Interviewer: The target is the hydroxynaphthalene reductase-like protein Arp2 from Metarhizium: MATNTVYVITGGNRGIGLGLVKSLLARPSTTVIASVRNREAAASLEAEDVSLGAGSQLHVAILDFSLAMPPAEMLEAIEAATAVDHIDVLINNAGSCPPMSIATQTSAEDMRAAFKTNTIAPLMVFQALWPLLQRAKTGASKVIMVTSTQGGAQGG

The starting design is a 68-residue minibinder: SEVERSFRELERRLSDGSAGDDVELDSDDLDDDDVHRAILALLMYAREPVRVRLRLRDGRRFEIEIVV

The two are predicted to dock like this:
Amino acid sequence: MATNTVYVITGGNRGIGLGLVKSLLARPSTTVIASVRNREAAASLEAEDVSLGAGSQLHVAILDFSLAMPPAEMLEAIEAATAVDHIDVLINNAGSCPPMSIATQTSAEDMRAAFKTNTIAPLMVFQALWPLLQRAKTGASKVIMVTSTQGGAQGG
Amino acid sequence: SEVERSFRELERRLSDGSAGDDVELDSDDLDDDDVHRAILALLMYAREPVRVRLRLRDGRRFEIEIVV
Repeated sequence: MATNTVYVITGGNRGIGLGLVKSLLARPSTTVIASVRNREAAASLEAEDVSLGAGSQLHVAILDFSLAMPPAEMLEAIEAATAVDHIDVLINNAGSCPPMSIATQTSAEDMRAAFKTNTIAPLMVFQALWPLLQRAKTGASKVIMVTSTQGGAQGG
Repeated sequence: SEVERSFRELERRLSDGSAGDDVELDSDDLDDDDVHRAILALLMYAREPVRVRLRLRDGRRFEIEIVV
């Protein structure tokens, strides 16, 4: 029996993450587990108009990185969203592109929050999901880390 | 286009192992869709750990690293 390719994408309800969710789900036999921060984001993602390829599934897990979730709780949240037994690809996208002032006077609290979101949370997600990544069935597991920094541009 | 040429070159270098471990996409006209495309290119073609760096037209910078 063919097994779906399983993706976990953190921050899947907007921006680059949402685009990845839609693009991957359009493929056949693909399971996407998208993390979102809260129930409102989950409802928004579940309401998205997504073209599903044959046999593809979307599951939504609530992971709030501002809460300093331990790896065990992250794993439980993923397992509560779906009963997967492996992960083939992890895309750490949550926390990419936090707004940063061009000014050099960033408070220690702002720097600590940015570090936590962009560095600690992706590592904790990796640690949490490592047991499932070890069981990848479509080949060697793949982990993608997306990091963004402000380049001084301002959006409209 | 310049963007298309840059992605074809990236894909070629990832496929034949000539990318090295750190690649910068050489284009002045990248946007969010190109970050998306870079992620998919790494998933499709990378066989070794690689970091791809992008500078978007709006000035944001992205690093995308794959560990295989």

Where do they meet?

Designer: All structures and outcomes here are computed, not measured. The binder's third strand pairs with the target's backbone from V143 to T149. Its second helix covers a largely hydrophobic patch formed by target I16, G19, L20, V89, I144 and V146.

Interviewer: On that binder strand, I64 grazes target I144, M145 and V146, while I66 rests against K142 and I144. Does I64W with I66V weaken binding?

Designer: Yes, it is predicted to. No reliable pose emerges. Tryptophan may be too bulky here, but its effect cannot be separated from shortening residue 66.

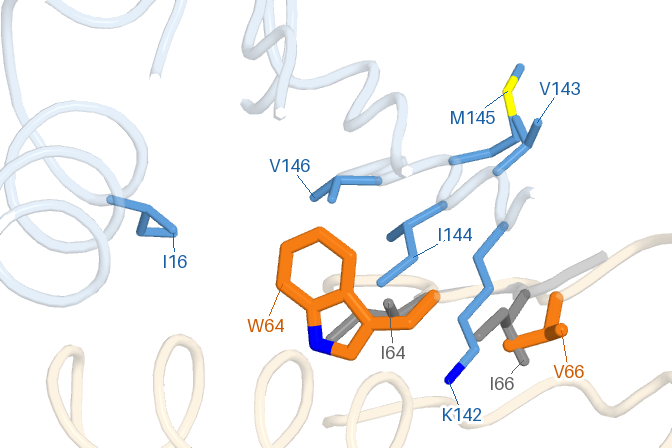
I64W and I66V on the earlier pose near target K142 to V146, with old side chains gray, new ones orange and target residues blue. Here and below, any dashes link polar atoms that lie close in one sampled model; a bond that most other predictions lack is treated as absent in the text.

Interviewer: Binder R61 shares a backbone hydrogen bond with target T149. Does R61K make the association less stable?

Designer: No, predicted stability is about the same. Yet the pose shifts: lysine brushes target G139 to S141, and the helix loses some packing against L20 and V146. The starting design remains the reference.

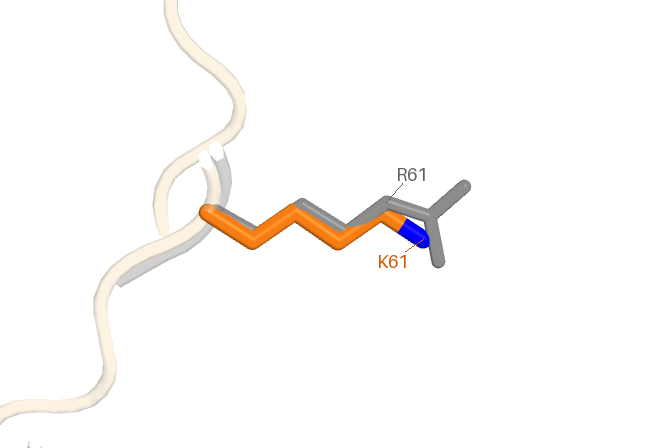
R61K, with the old binder laid onto the new pose.

Interviewer: Which direction does affinity move with I66F, at the strand position against target K142 and I144?

Designer: Nowhere; predicted affinity stays put. The ring keeps both partners, and binder V67 gains packing against target V143. There seems to be room for bulk, but no reward.

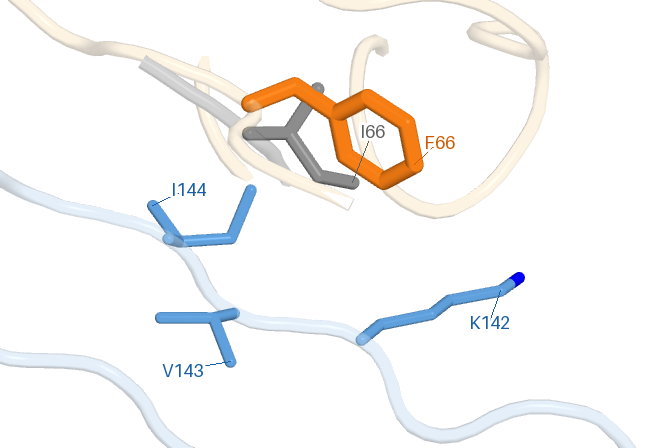
I66F beside target K142, V143 and I144.

Interviewer: In the binder, helix residue I39 sits against target L20, I144 and V146, and loop residue A46 skims K142. Would I39E with A46E disrupt binding?

Designer: Yes, modelled binding suffers, and the pose becomes uncertain. Burying a charge among I39's hydrophobic partners is a plausible cause, though neither mutation is isolated.

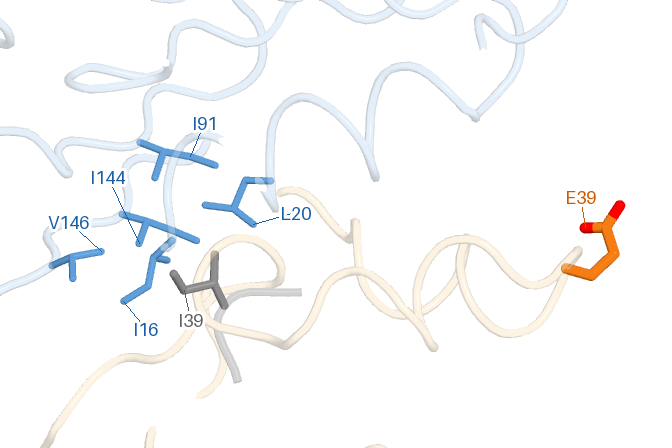
I39E on the earlier pose, among target L20, I144 and V146.

Interviewer: Binder loop residue D58 has no lasting target contact. Does D58L weaken binding?

Designer: No, it greatly strengthens predicted binding, and this candidate becomes the reference. Leucine only grazes target G151, which hardly explains the gain.

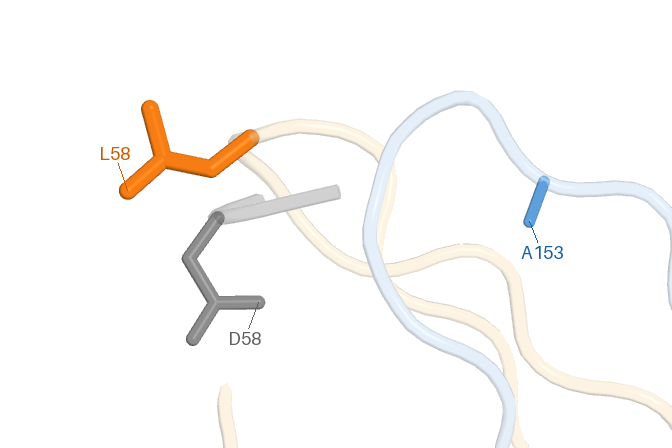
D58L near target A153.

Interviewer: Binder H36, on the helix, lies against target G19 and L20, hydrogen bonding to S23 and the G19 backbone. Binder E65 pairs with target M145's backbone. Does H36E with E65T make the association less stable?

Designer: No, the modelled association becomes more stable, and both carry forward. E36 keeps those contacts except the G19 hydrogen bond, and T65 keeps the pairing. Binder I39 and I64 gain packing against target I144, and L43 against K142. Closer seating may explain the gain, but neither mutation earns sole credit.

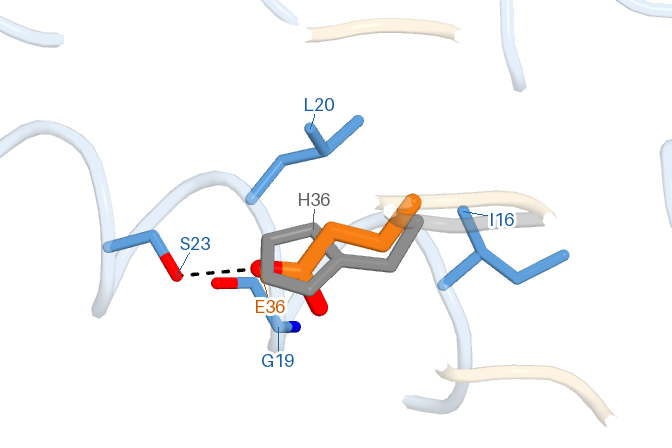
H36E beside target G19, L20 and S23.

Interviewer: Binder I64 now leans on target I144. Which way does affinity move with I64L?

Designer: Computed affinity holds level. Leucine meets target V146 instead, and binder I39 loses I144, apparently an even trade.

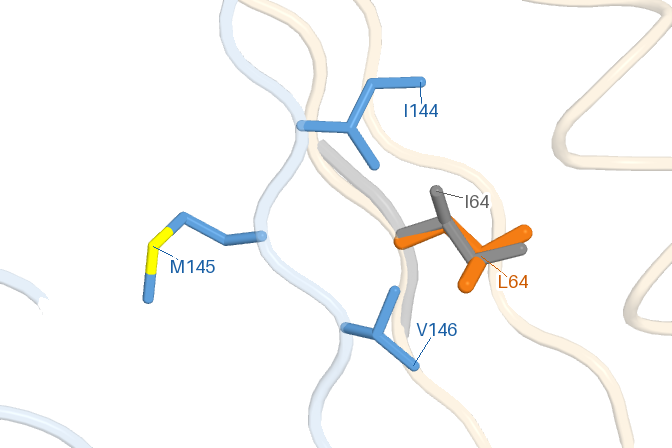
I64L beside target I144, M145 and V146.

Interviewer: Binder T65 pairs with target M145. Would T65H disrupt binding?

Designer: No, predicted binding looks undisturbed. Histidine keeps the hydrogen bond, which uses only backbone atoms.

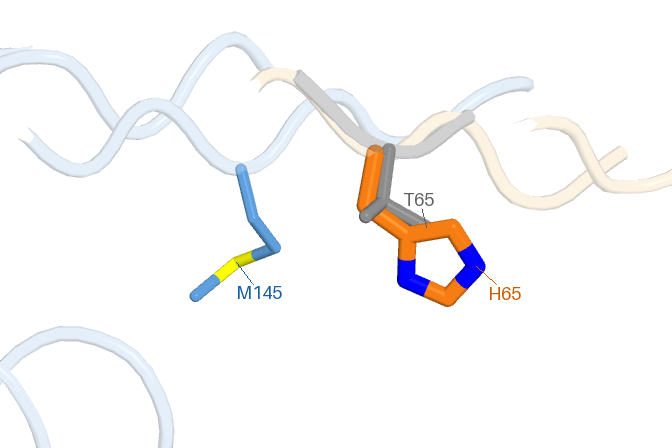
T65H beside target M145.

Interviewer: Does I64N, replacing the isoleucine against target I144, weaken binding?

Designer: Yes, in the prediction it does. Asparagine only skims target M145 and V146, although binder F62 gains contact with V146. Since leucine is tolerated, this position probably prefers a hydrophobic side chain to a polar amide.

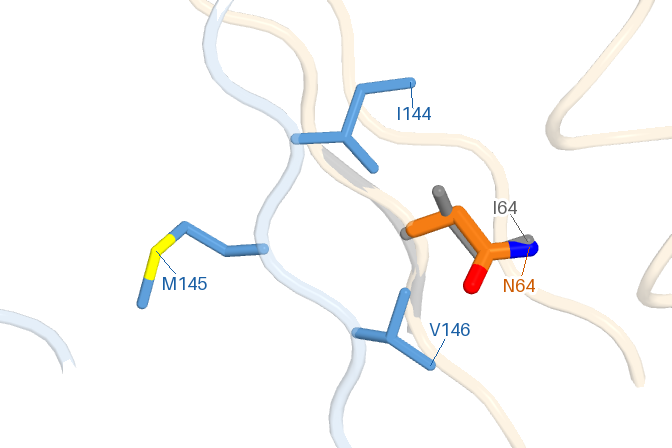
I64N beside target I144, M145 and V146.

Interviewer: Binder L58 just brushes target G151. Does reverting it with L58D make the association less stable?

Designer: No, it is predicted to become more stable, giving a new reference. Aspartate has no steady partner, while binder F62 gains packing against target V146. Opposite mutations have now each helped in different backgrounds, and the contacts don't explain why.

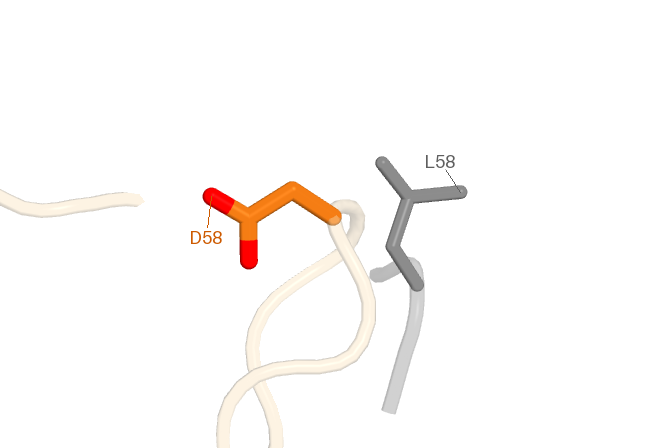
L58D in the binder.

Interviewer: Binder strand residue E63 pairs with target T147. Which direction does affinity move with E63R?

Designer: Nowhere, by prediction. The backbone bond survives the charge reversal, suggesting that charge matters little here.

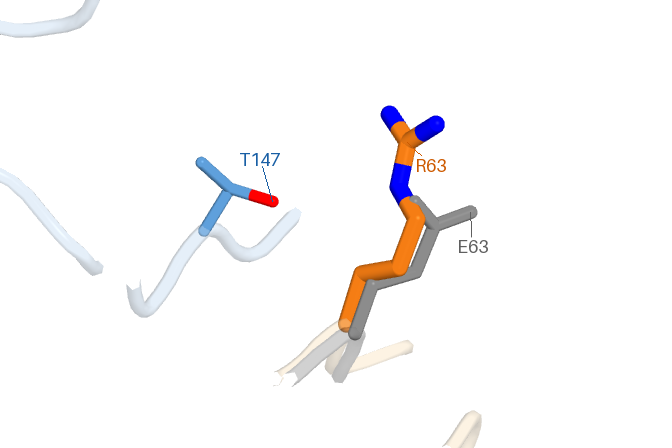
E63R beside target T147.

Interviewer: Would T65S, at the position paired with target M145, disrupt binding?

Designer: No, modelled binding looks undisturbed. Serine keeps the backbone bond, so threonine's methyl group seems dispensable.

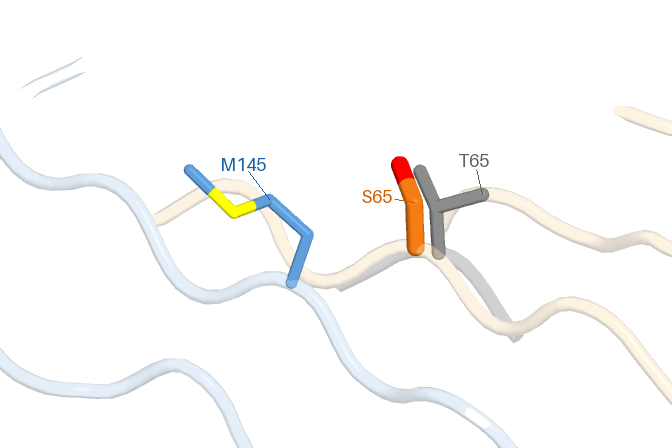
T65S beside target M145.

Interviewer: Binder E36 touches target G19 and L20 and hydrogen bonds to S23, while T65 pairs with M145. Does E36H with T65D weaken binding?

Designer: Yes, predicted binding is far weaker. Both new residues keep those contacts, but binder L42 and I64 lose their packing against target I144. The pair may loosen the hydrophobic center indirectly.

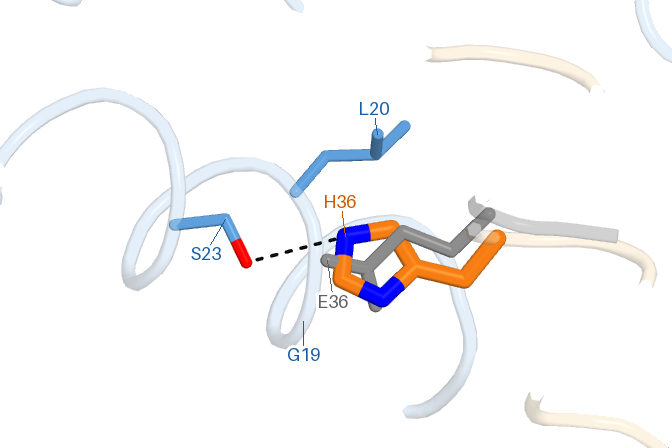
E36H beside target G19, L20 and S23.

Interviewer: Binder R61 and T65 pair with target T149 and M145. Does R61K with T65S make the association less stable?

Designer: No, computed stability is about the same. Both backbone bonds persist, as seems reasonable for such conservative mutations.

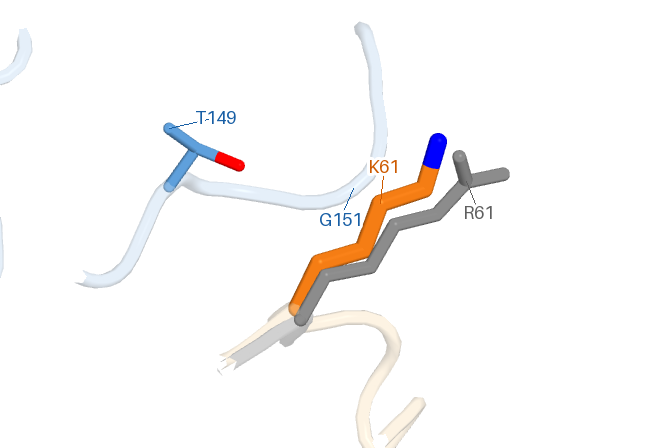
R61K near target T149 and G151.

Interviewer: Further along the strand, binder V67 pairs with target V143. Where does affinity go with V67L?

Designer: It is predicted to stay put. Leucine keeps the bond and adds packing against V143, perhaps too peripheral to matter.

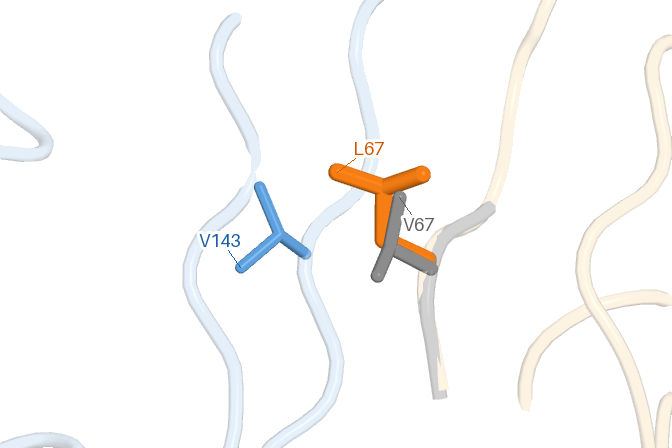
V67L beside target V143.

Interviewer: Binder I39 contacts target L20, I144 and V146, and T65 pairs with M145. Would I39V with T65D disrupt binding?

Designer: No, predicted binding looks undisturbed. Valine loses V146 but keeps the other two, and aspartate keeps the backbone bond. Tolerance of T65D here hints that the earlier large loss involves E36H, alone or in combination.

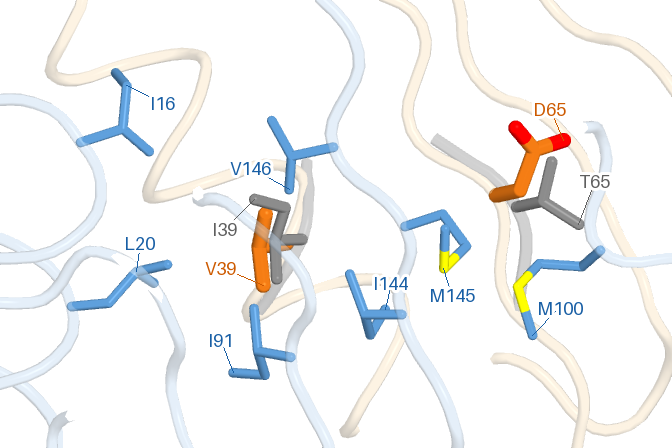
I39V and T65D near target L20, I144, M145 and V146.

Interviewer: Binder L43, on the helix, nestles against target V89, K142 and I144, with a backbone hydrogen bond to K142. Binder F62, on the strand, covers target I16, V146 and S148. Does L43F with F62L weaken binding?

Designer: Yes, the predicted loss is large, and no dependable pose remains. Both residues stay hydrophobic, so shape probably matters: phenylalanine could crowd one site, or leucine underfill the other.

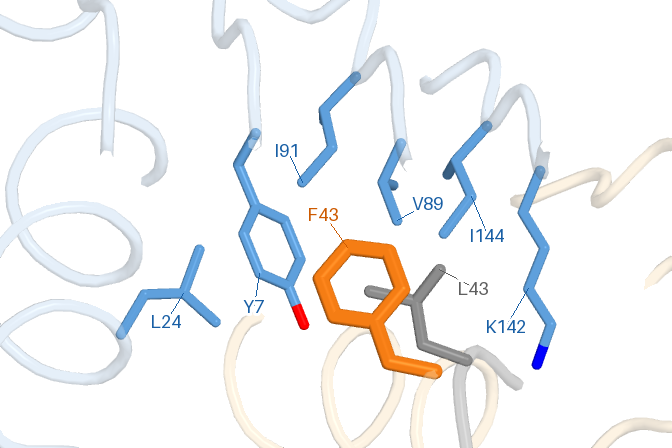
L43F on the earlier pose, among target V89, K142 and I144.

Interviewer: Does E63L, at the position paired with target T147, make the association less stable?

Designer: No, modelled stability is about the same. Leucine keeps the backbone bond as arginine does, so this side chain seems to contribute little.

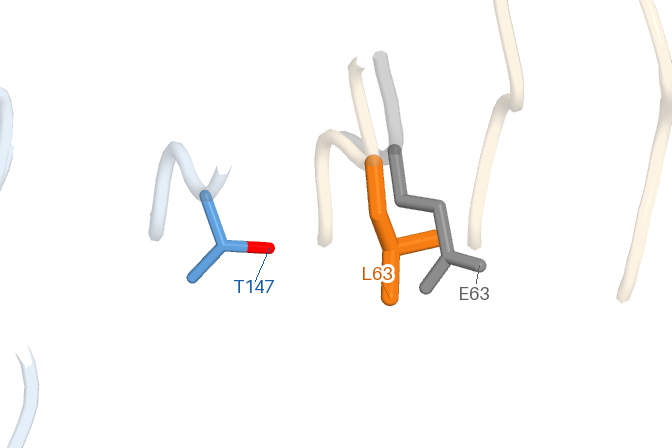
E63L beside target T147.

Interviewer: Binder L43 meets target V89, K142 and I144, and I64 also meets I144. Which direction does affinity move with L43Q and I64V?

Designer: Sharply downward, in the prediction. The binder adopts a different pose, with glutamine hydrogen bonding to the backbone of target N118 and touching T119, and valine against M145. Glutamine may suit the original hydrophobic patch poorly, though I64V could contribute.

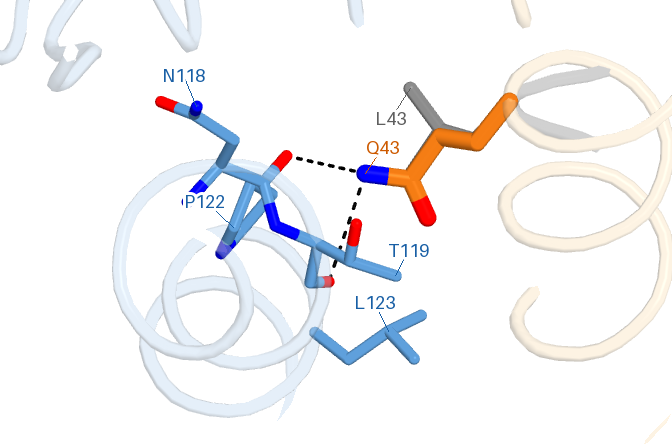
L43Q near target N118 and T119, with the old binder laid onto the new pose.

Interviewer: Which candidate comes out best overall?

Designer: The one carrying H36E and E65T, with D58 restored, which is predicted to bind far better than the start: SEVERSFRELERRLSDGSAGDDVELDSDDLDDDDVERAILALLMYAREPVRVRLRLRDGRRFEITIVV

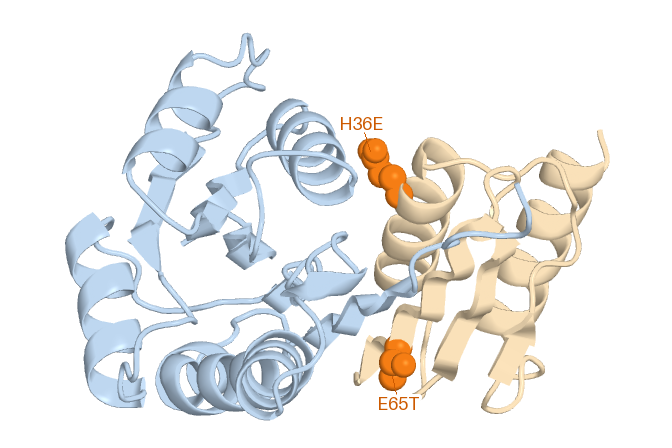
The final complex, with the target pale blue, the binder pale orange, and the H36E and E65T side chains as orange spheres.

Interviewer: What does this target want from a binder?

Designer: The predictions favor a paired strand beside a hydrophobic helix face. Binder residues 61, 63, 65 and 67 bond through their backbones to target T149, T147, M145 and V143, and tolerate side-chain changes, especially at 63 and 65.

The packing comes from binder V35, I39, L40, L42, L43, F62, I64 and I66, around target I16, L20, I144 and V146. The favored choices are isoleucine or valine at 39, leucine at 43, phenylalanine at 62, isoleucine or leucine at 64, and isoleucine or phenylalanine at 66. Glutamate at 36, beside target S23, is favored together with a residue such as threonine at 65.

The predictions argue against asparagine at 64. Less certainly, because these mutations come in pairs, they also discourage charge at 39, a polar residue at 43, tryptophan at 64, histidine at 36, and swapping the residues at 43 and 62.